Variants of a minibinder against reactive intermediate/imine deaminase

The target was reactive intermediate/imine deaminase: MIVTDPLGKVSESAKSRSVKKVETSGAPRAIGPYSQAVSAGDFLFVSGQIALDPGTGELIKGAIREQTERVLANISAILEAAGLGFNDVVKSEVFLKNMGDFNGMNEVYEARFSGPAKPARYAVEVASLPRGALVEISCTAFAGNA

The starting binder was: MAYKSSLSKEQKEKLRAFYDKNDSALVAARFLLRRLSRAKTEEEQEKIFANISKRIRFDVGPDAPSDIAEFEEILA

Backbone model:
Amino acid sequence: MIVTDPLGKVSESAKSRSVKKVETSGAPRAIGPYSQAVSAGDFLFVSGQIALDPGTGELIKGAIREQTERVLANISAILEAAGLGFNDVVKSEVFLKNMGDFNGMNEVYEARFSGPAKPARYAVEVASLPRGALVEISCTAFAGNA
Amino acid sequence: MAYKSSLSKEQKEKLRAFYDKNDSALVAARFLLRRLSRAKTEEEQEKIFANISKRIRFDVGPDAPSDIAEFEEILA
């Protein structure tokens, strides 16, 4: 039995196909040619976040665990602005300045991505990150079934 | 069955103006409606609808629509 009759008129409207910007003051302001996130169809695409304080715009003091927590808090604020949470993330990308920081990053990451369907992920070491950050994470979320 | 409330034309226009000027709130509202359309049980539907109602009241206060039909009309 399909329980969609009360809502059958909502799907596939022309308005649902438009790209929309998502913004929040709970994450660092976009200061370049990008958005904090954009929605397209059922997906939200979240720009890569580094450990900037959303109020000051400055990179926080801290090693990998503190920076990863700040990064995920910034992502959390952006997801919440779109009515989503970490359990809606289907893909994440992790960029590390030093691969030796993987375990510290992963500890914090695991605490936030605690749902039964973890996102697809890669994690790589890079030559450098903006502002000398230790970690950057981007993600894609899907507004499907909860 | 939950009781419906009717919003006046003026109240609906105020809510539409809010969503016209607040893309993030509009995206959140539309994502929640899409989840509701895909829910397969009454329990899932009621849980999602409760979240929609909570979000609307947070965004727009007591003038928020109290049922799905009014909400869909405003977001259309």

All structures and changes in binding described here were predicted by computer, and none was measured in an experiment.

1. We begin with p.Ala28Leu in the binder's second helix, where alanine rested against target Ala82. The variant was a poorer predicted binder than the start, which remained the template, meaning the best design so far. No reliable binding position emerged, perhaps because leucine needed more room than this close contact allowed.

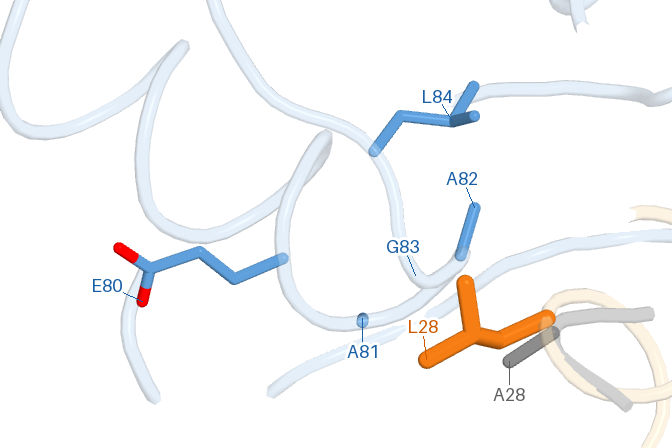
Binder p.Ala28Leu laid onto the template's pose near target Ala81, Ala82 and Gly83, with the old side chain gray, the new one orange and target residues blue. Only one of the repeated predictions is pictured each time, with dashes for its possible hydrogen bonds; the discussion ignores those that don't recur across predictions.

2. Next came p.Phe31Arg, a turn along the same helix, where the ring lay against target Asp42, Ala82, Leu84 and Ala143. This gave a poorer predicted binder, with an uncertain placement. Arginine could in principle have paired with Asp42, but its charge probably suited the nonpolar neighbours badly.

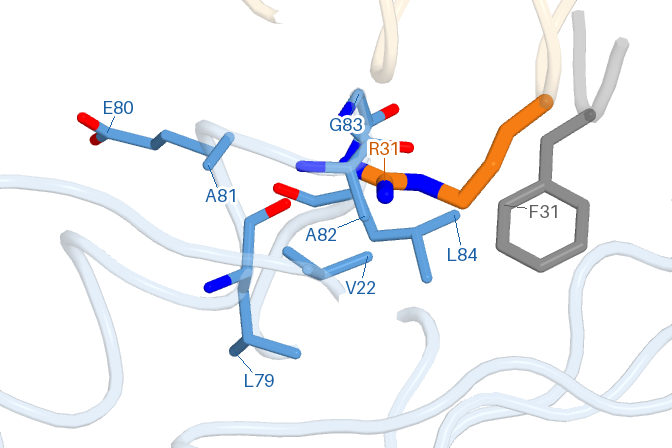
Binder p.Phe31Arg overlaid on the template's pose near target Val22, Ala82 and Leu84.

3. The mutation p.Leu36Phe enlarged a second-helix residue that touched target Leu7. The result was a poorer predicted binder that could not be placed reliably. Both side chains are hydrophobic, so the ring's bulk or shape may have been the difficulty.

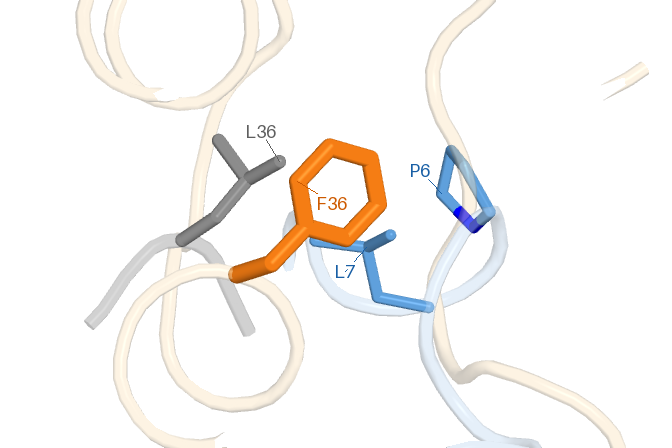
Binder p.Leu36Phe overlaid on the template's pose beside target Pro6 and Leu7.

4. In p.Phe31Val + p.Arg35Lys, the ring on the patch around target Leu84 was replaced along with an arginine that formed a salt bridge to target Asp88. The pair made a poorer predicted binder, without a dependable pose. Valine may have covered too little of the patch, though this trial could not separate the mutations.

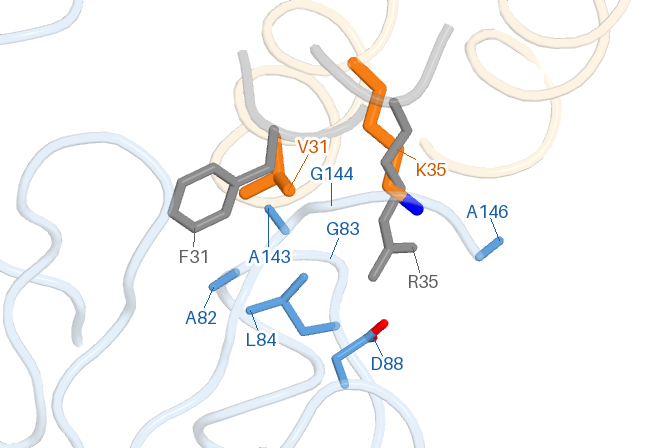
Binder p.Phe31Val + p.Arg35Lys overlaid on the template's pose near target Leu84, Asp88 and Ala143.

5. Now consider p.Pro62Ser, in a binder loop that had no lasting contact with the target. This was a far better predicted binder and became the template. Serine made no lasting contact either, but binder Arg35 gained a hydrogen bond to the backbone of target Asn145. A more flexible loop might have let the helices settle differently, although the contacts alone did not explain so large a gain.

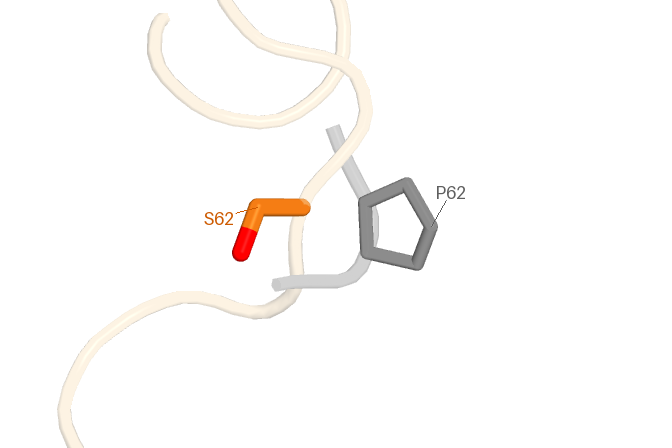
Binder p.Pro62Ser, with no target residue near enough to draw.

6. The pair p.Ala25Pro + p.Phe71Leu altered residues in the second and fourth helices, neither in regular contact with the target. A far poorer predicted binder resulted, with no trustworthy placement. Proline tends to disrupt helices, and losing a ring can loosen a protein's core, so either might have disturbed the fold.

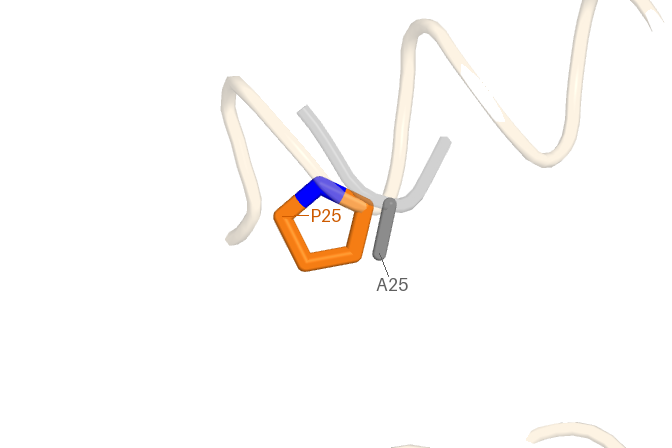
Binder p.Ala25Pro, with no target residue within drawing range.

7. With p.Ala28Phe, an aromatic ring replaced the small side chain facing target Ala82. It was a much poorer predicted binder than the template, and its position was unresolved. As with leucine, crowding seemed the likely cause.

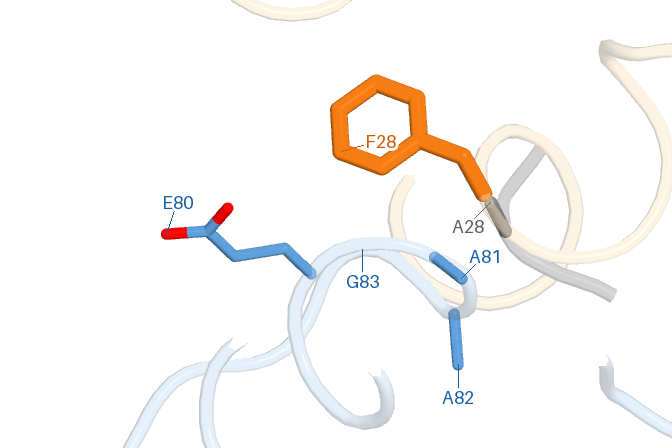
Binder p.Ala28Phe overlaid on the template's pose near target Ala81, Ala82 and Gly83.

8. The mutation p.Ser24Tyr changed a second-helix serine that touched target Val22 and hydrogen-bonded to the backbone of target Glu23. The variant came out a far poorer predicted binder, lacking a reliable pose. Tyrosine kept a hydroxyl, but probably held it too far out to make the same bond.

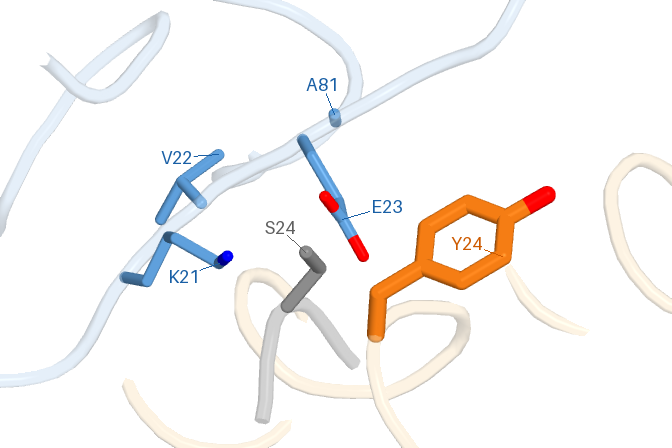
Binder p.Ser24Tyr overlaid on the template's pose beside target Val22 and Glu23.

9. In p.Leu32Met + p.Arg34Glu, both on the second helix, the leucine had touched target Gly83 and the arginine had formed a salt bridge with target Asp42. Together they gave a much poorer predicted binder. The pose moved, Met32 had no consistent partner, and Glu34 sat near the like charge of Asp42. Binder Asp23 also lost its packing against target Lys20, and binder Arg35 its bond to target Asn145. Repulsion was a plausible cause, but neither mutation was tested alone.

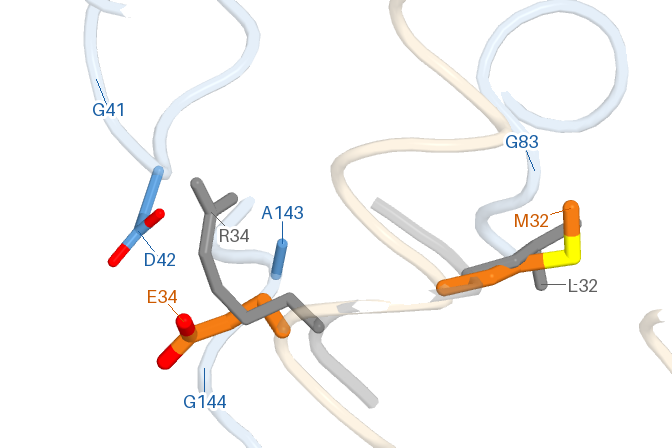
Binder p.Leu32Met + p.Arg34Glu near target Asp42, Gly83 and Ala143.

10. Then p.Ser24Phe returned to the serine that met target Val22 and the Glu23 backbone. This too was a far poorer predicted binder, with no settled placement. Taken with tyrosine, it suggested that a ring could not replace a small hydrogen-bonding side chain here.

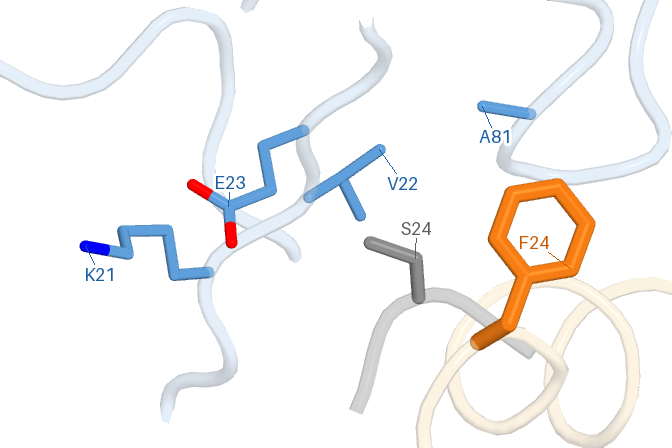
Binder p.Ser24Phe overlaid on the template's pose near target Lys21, Val22 and Glu23.

11. The mutation p.Val27Leu added one carbon to a second-helix residue nestled among target Lys20, Val22 and Ser39. That produced a much poorer predicted binder, whose arrangement on the target was uncertain. The site apparently suited valine's compact shape, and hydrophobicity alone was not enough.

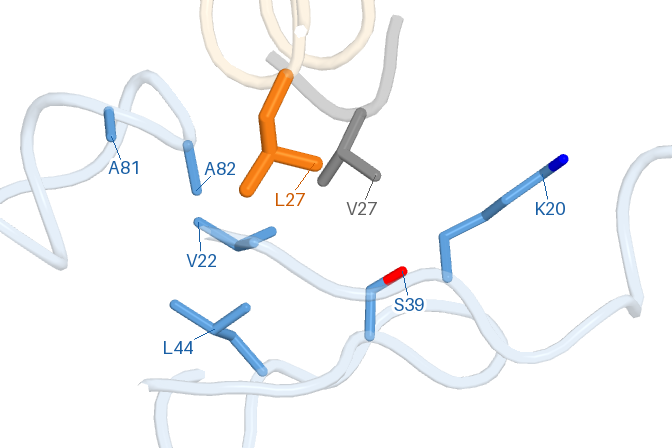
Binder p.Val27Leu overlaid on the template's pose among target Lys20, Val22 and Ser39.

12. With p.Ala28His, a polar ring took the place of the alanine against target Ala82. Once more the variant was a far poorer predicted binder with no dependable pose. Aliphatic, aromatic and polar replacements had all lost ground, pointing to size as the shared problem.

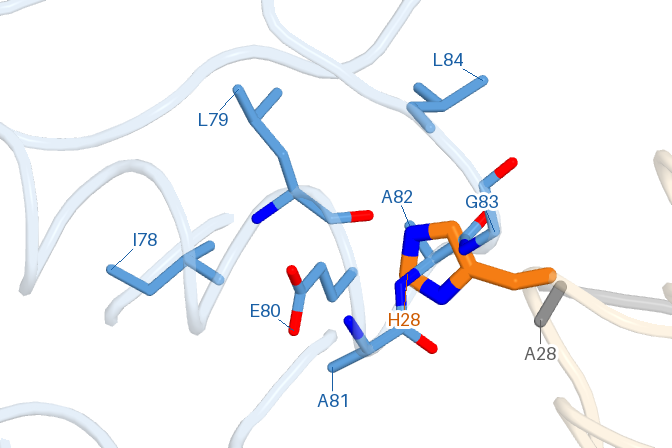
Binder p.Ala28His overlaid on the template's pose near target Glu80, Ala81 and Ala82.

13. The pair p.Phe58Lys + p.Ala76Glu changed a third-helix residue with no regular target contact and the binder's last residue, whose backbone hydrogen-bonded to target Lys15. A better predicted binder emerged, and both mutations joined the template. Lys58 found no consistent partner, while Glu76 lacked the old bond and lay near the like charge of target Glu12. These contacts did not explain the gain, and neither mutation could be credited alone.

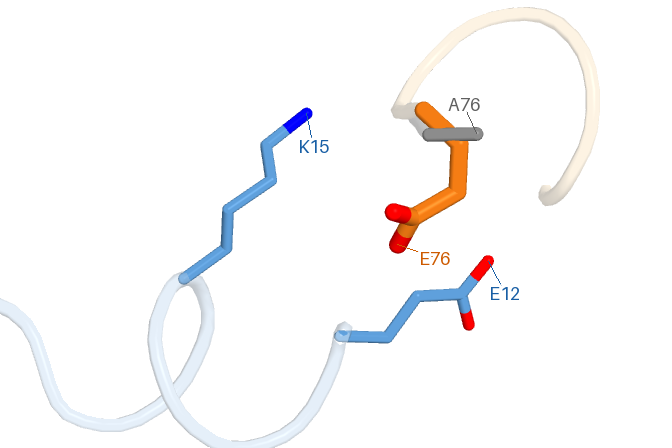
Binder p.Ala76Glu near target Glu12 and Lys15.

14. Next, p.Arg35Lys was tried by itself. The arginine had paired with target Asp88, bonded to the backbone of target Asn145 and touched target Ala146. Lysine made a better predicted binder and was carried forward. It kept only the salt bridge, while binder Phe31 gained contact with target Leu44. Perhaps the shorter side chain let the helix seat more closely. This also cast suspicion on valine in trial 4, though the template there was different.

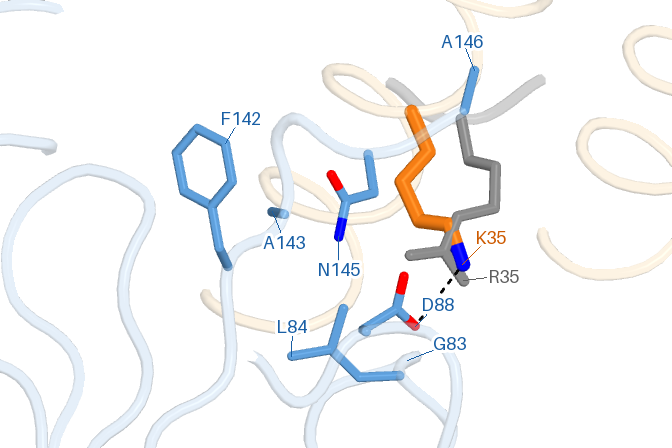
Binder p.Arg35Lys near target Asp88, Asn145 and Ala146.

15. In p.Asp20Glu + p.Asp23Trp, the first-helix Asp20 had formed a salt bridge with target Lys15, while the second-helix Asp23 had lain against target Lys20 and paired with its charge. The outcome was a far poorer predicted binder. Glu20 made no lasting contact, and Trp23 still touched Lys20 but offered no charge. Losing the salt bridges probably mattered, though each mutation's share was unknown.

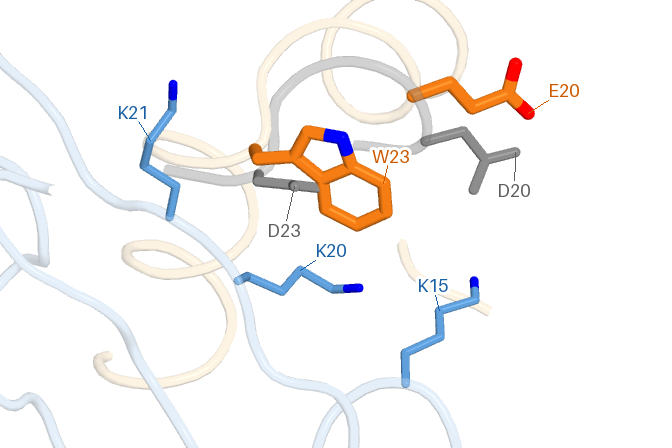
Binder p.Asp20Glu + p.Asp23Trp near target Lys15, Lys20 and Lys21.

16. The mutation p.Phe31Ile replaced a ring that by now touched target Ser39, Asp42, Leu44, Ala82, Leu84 and Ala143. Isoleucine gave a much poorer predicted binder that could not be positioned with confidence. Although hydrophobic, it presumably could not span the surface covered by a broad, flat ring.

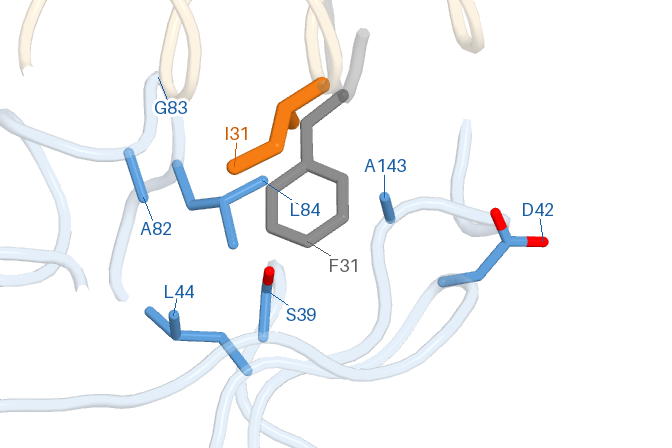
Binder p.Phe31Ile overlaid on the template's pose among target Leu44, Ala82, Leu84 and Ala143.

17. The pair p.Phe31Gln + p.Glu72Tyr changed that same ring and a fourth-helix glutamate that had no regular target contact in the template. It was a far poorer predicted binder. In a shifted pose, Gln31 bonded to the backbone of target Gly41 and touched target Asp42, Leu84 and Ala143, while Tyr72 met target Val10. Binder Val27 also reached target Ala82, and binder Arg34 bonded to the Gly41 backbone. The new contacts may not have repaid the lost aromatic packing, but the two mutations were not separated.

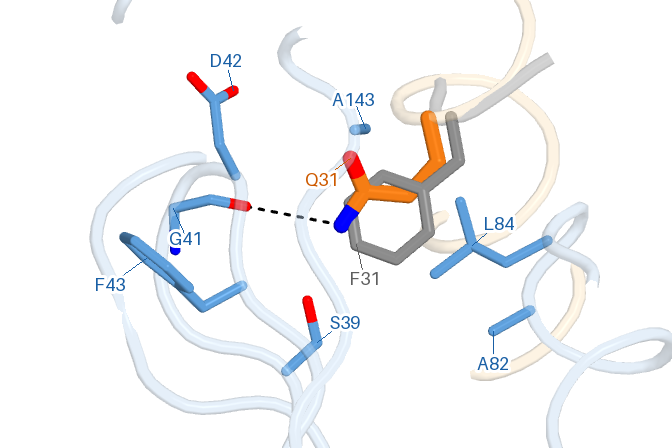
Binder p.Phe31Gln among target Gly41, Asp42, Leu84 and Ala143.

The best design overall came from trial 14 and carried p.Arg35Lys + p.Phe58Lys + p.Pro62Ser + p.Ala76Glu. It was a far better predicted binder than the start, with a confidently modelled interface.

Its sequence was: MAYKSSLSKEQKEKLRAFYDKNDSALVAARFLLRKLSRAKTEEEQEKIFANISKRIRKDVGSDAPSDIAEFEEILE

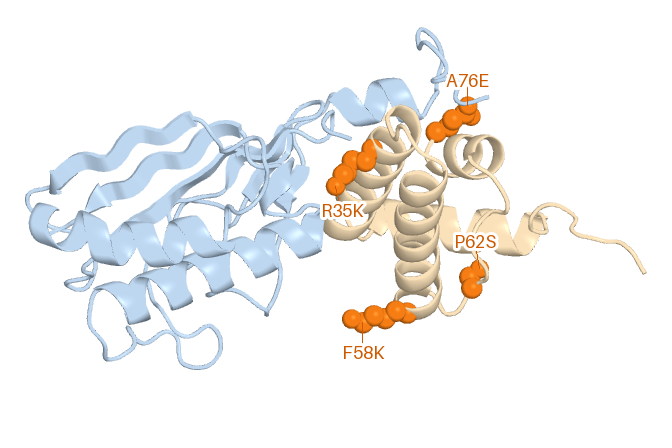
The whole final complex, with the target pale blue, the binder pale orange and side chains that differ from the start as orange spheres.

So what did this target want? The predictions favored an interface carried by the binder's second helix, with closely fitted side chains: a small hydrogen-bonding serine at 24, a compact valine at 27, an alanine at 28, and a phenylalanine at 31 spread over target Leu44, Ala82, Leu84 and Ala143.

Around that centre they favored complementary charges, with binder Asp20 and Asp23 facing target Lys15 and Lys20, and binder Arg34 and Lys35 facing target Asp42 and Asp88. Of these positions only 35 was varied alone, and there lysine outranked arginine. Away from the interface, serine was strongly preferred to proline at binder position 62, while binder Lys58 and Glu76 were supported only as a pair.

The predictions argued against extra bulk at binder positions 24, 27 and 28, phenylalanine at 36, and giving up the ring at 31. More tentatively, they argued against putting proline in the second helix or breaking the surrounding salt bridges.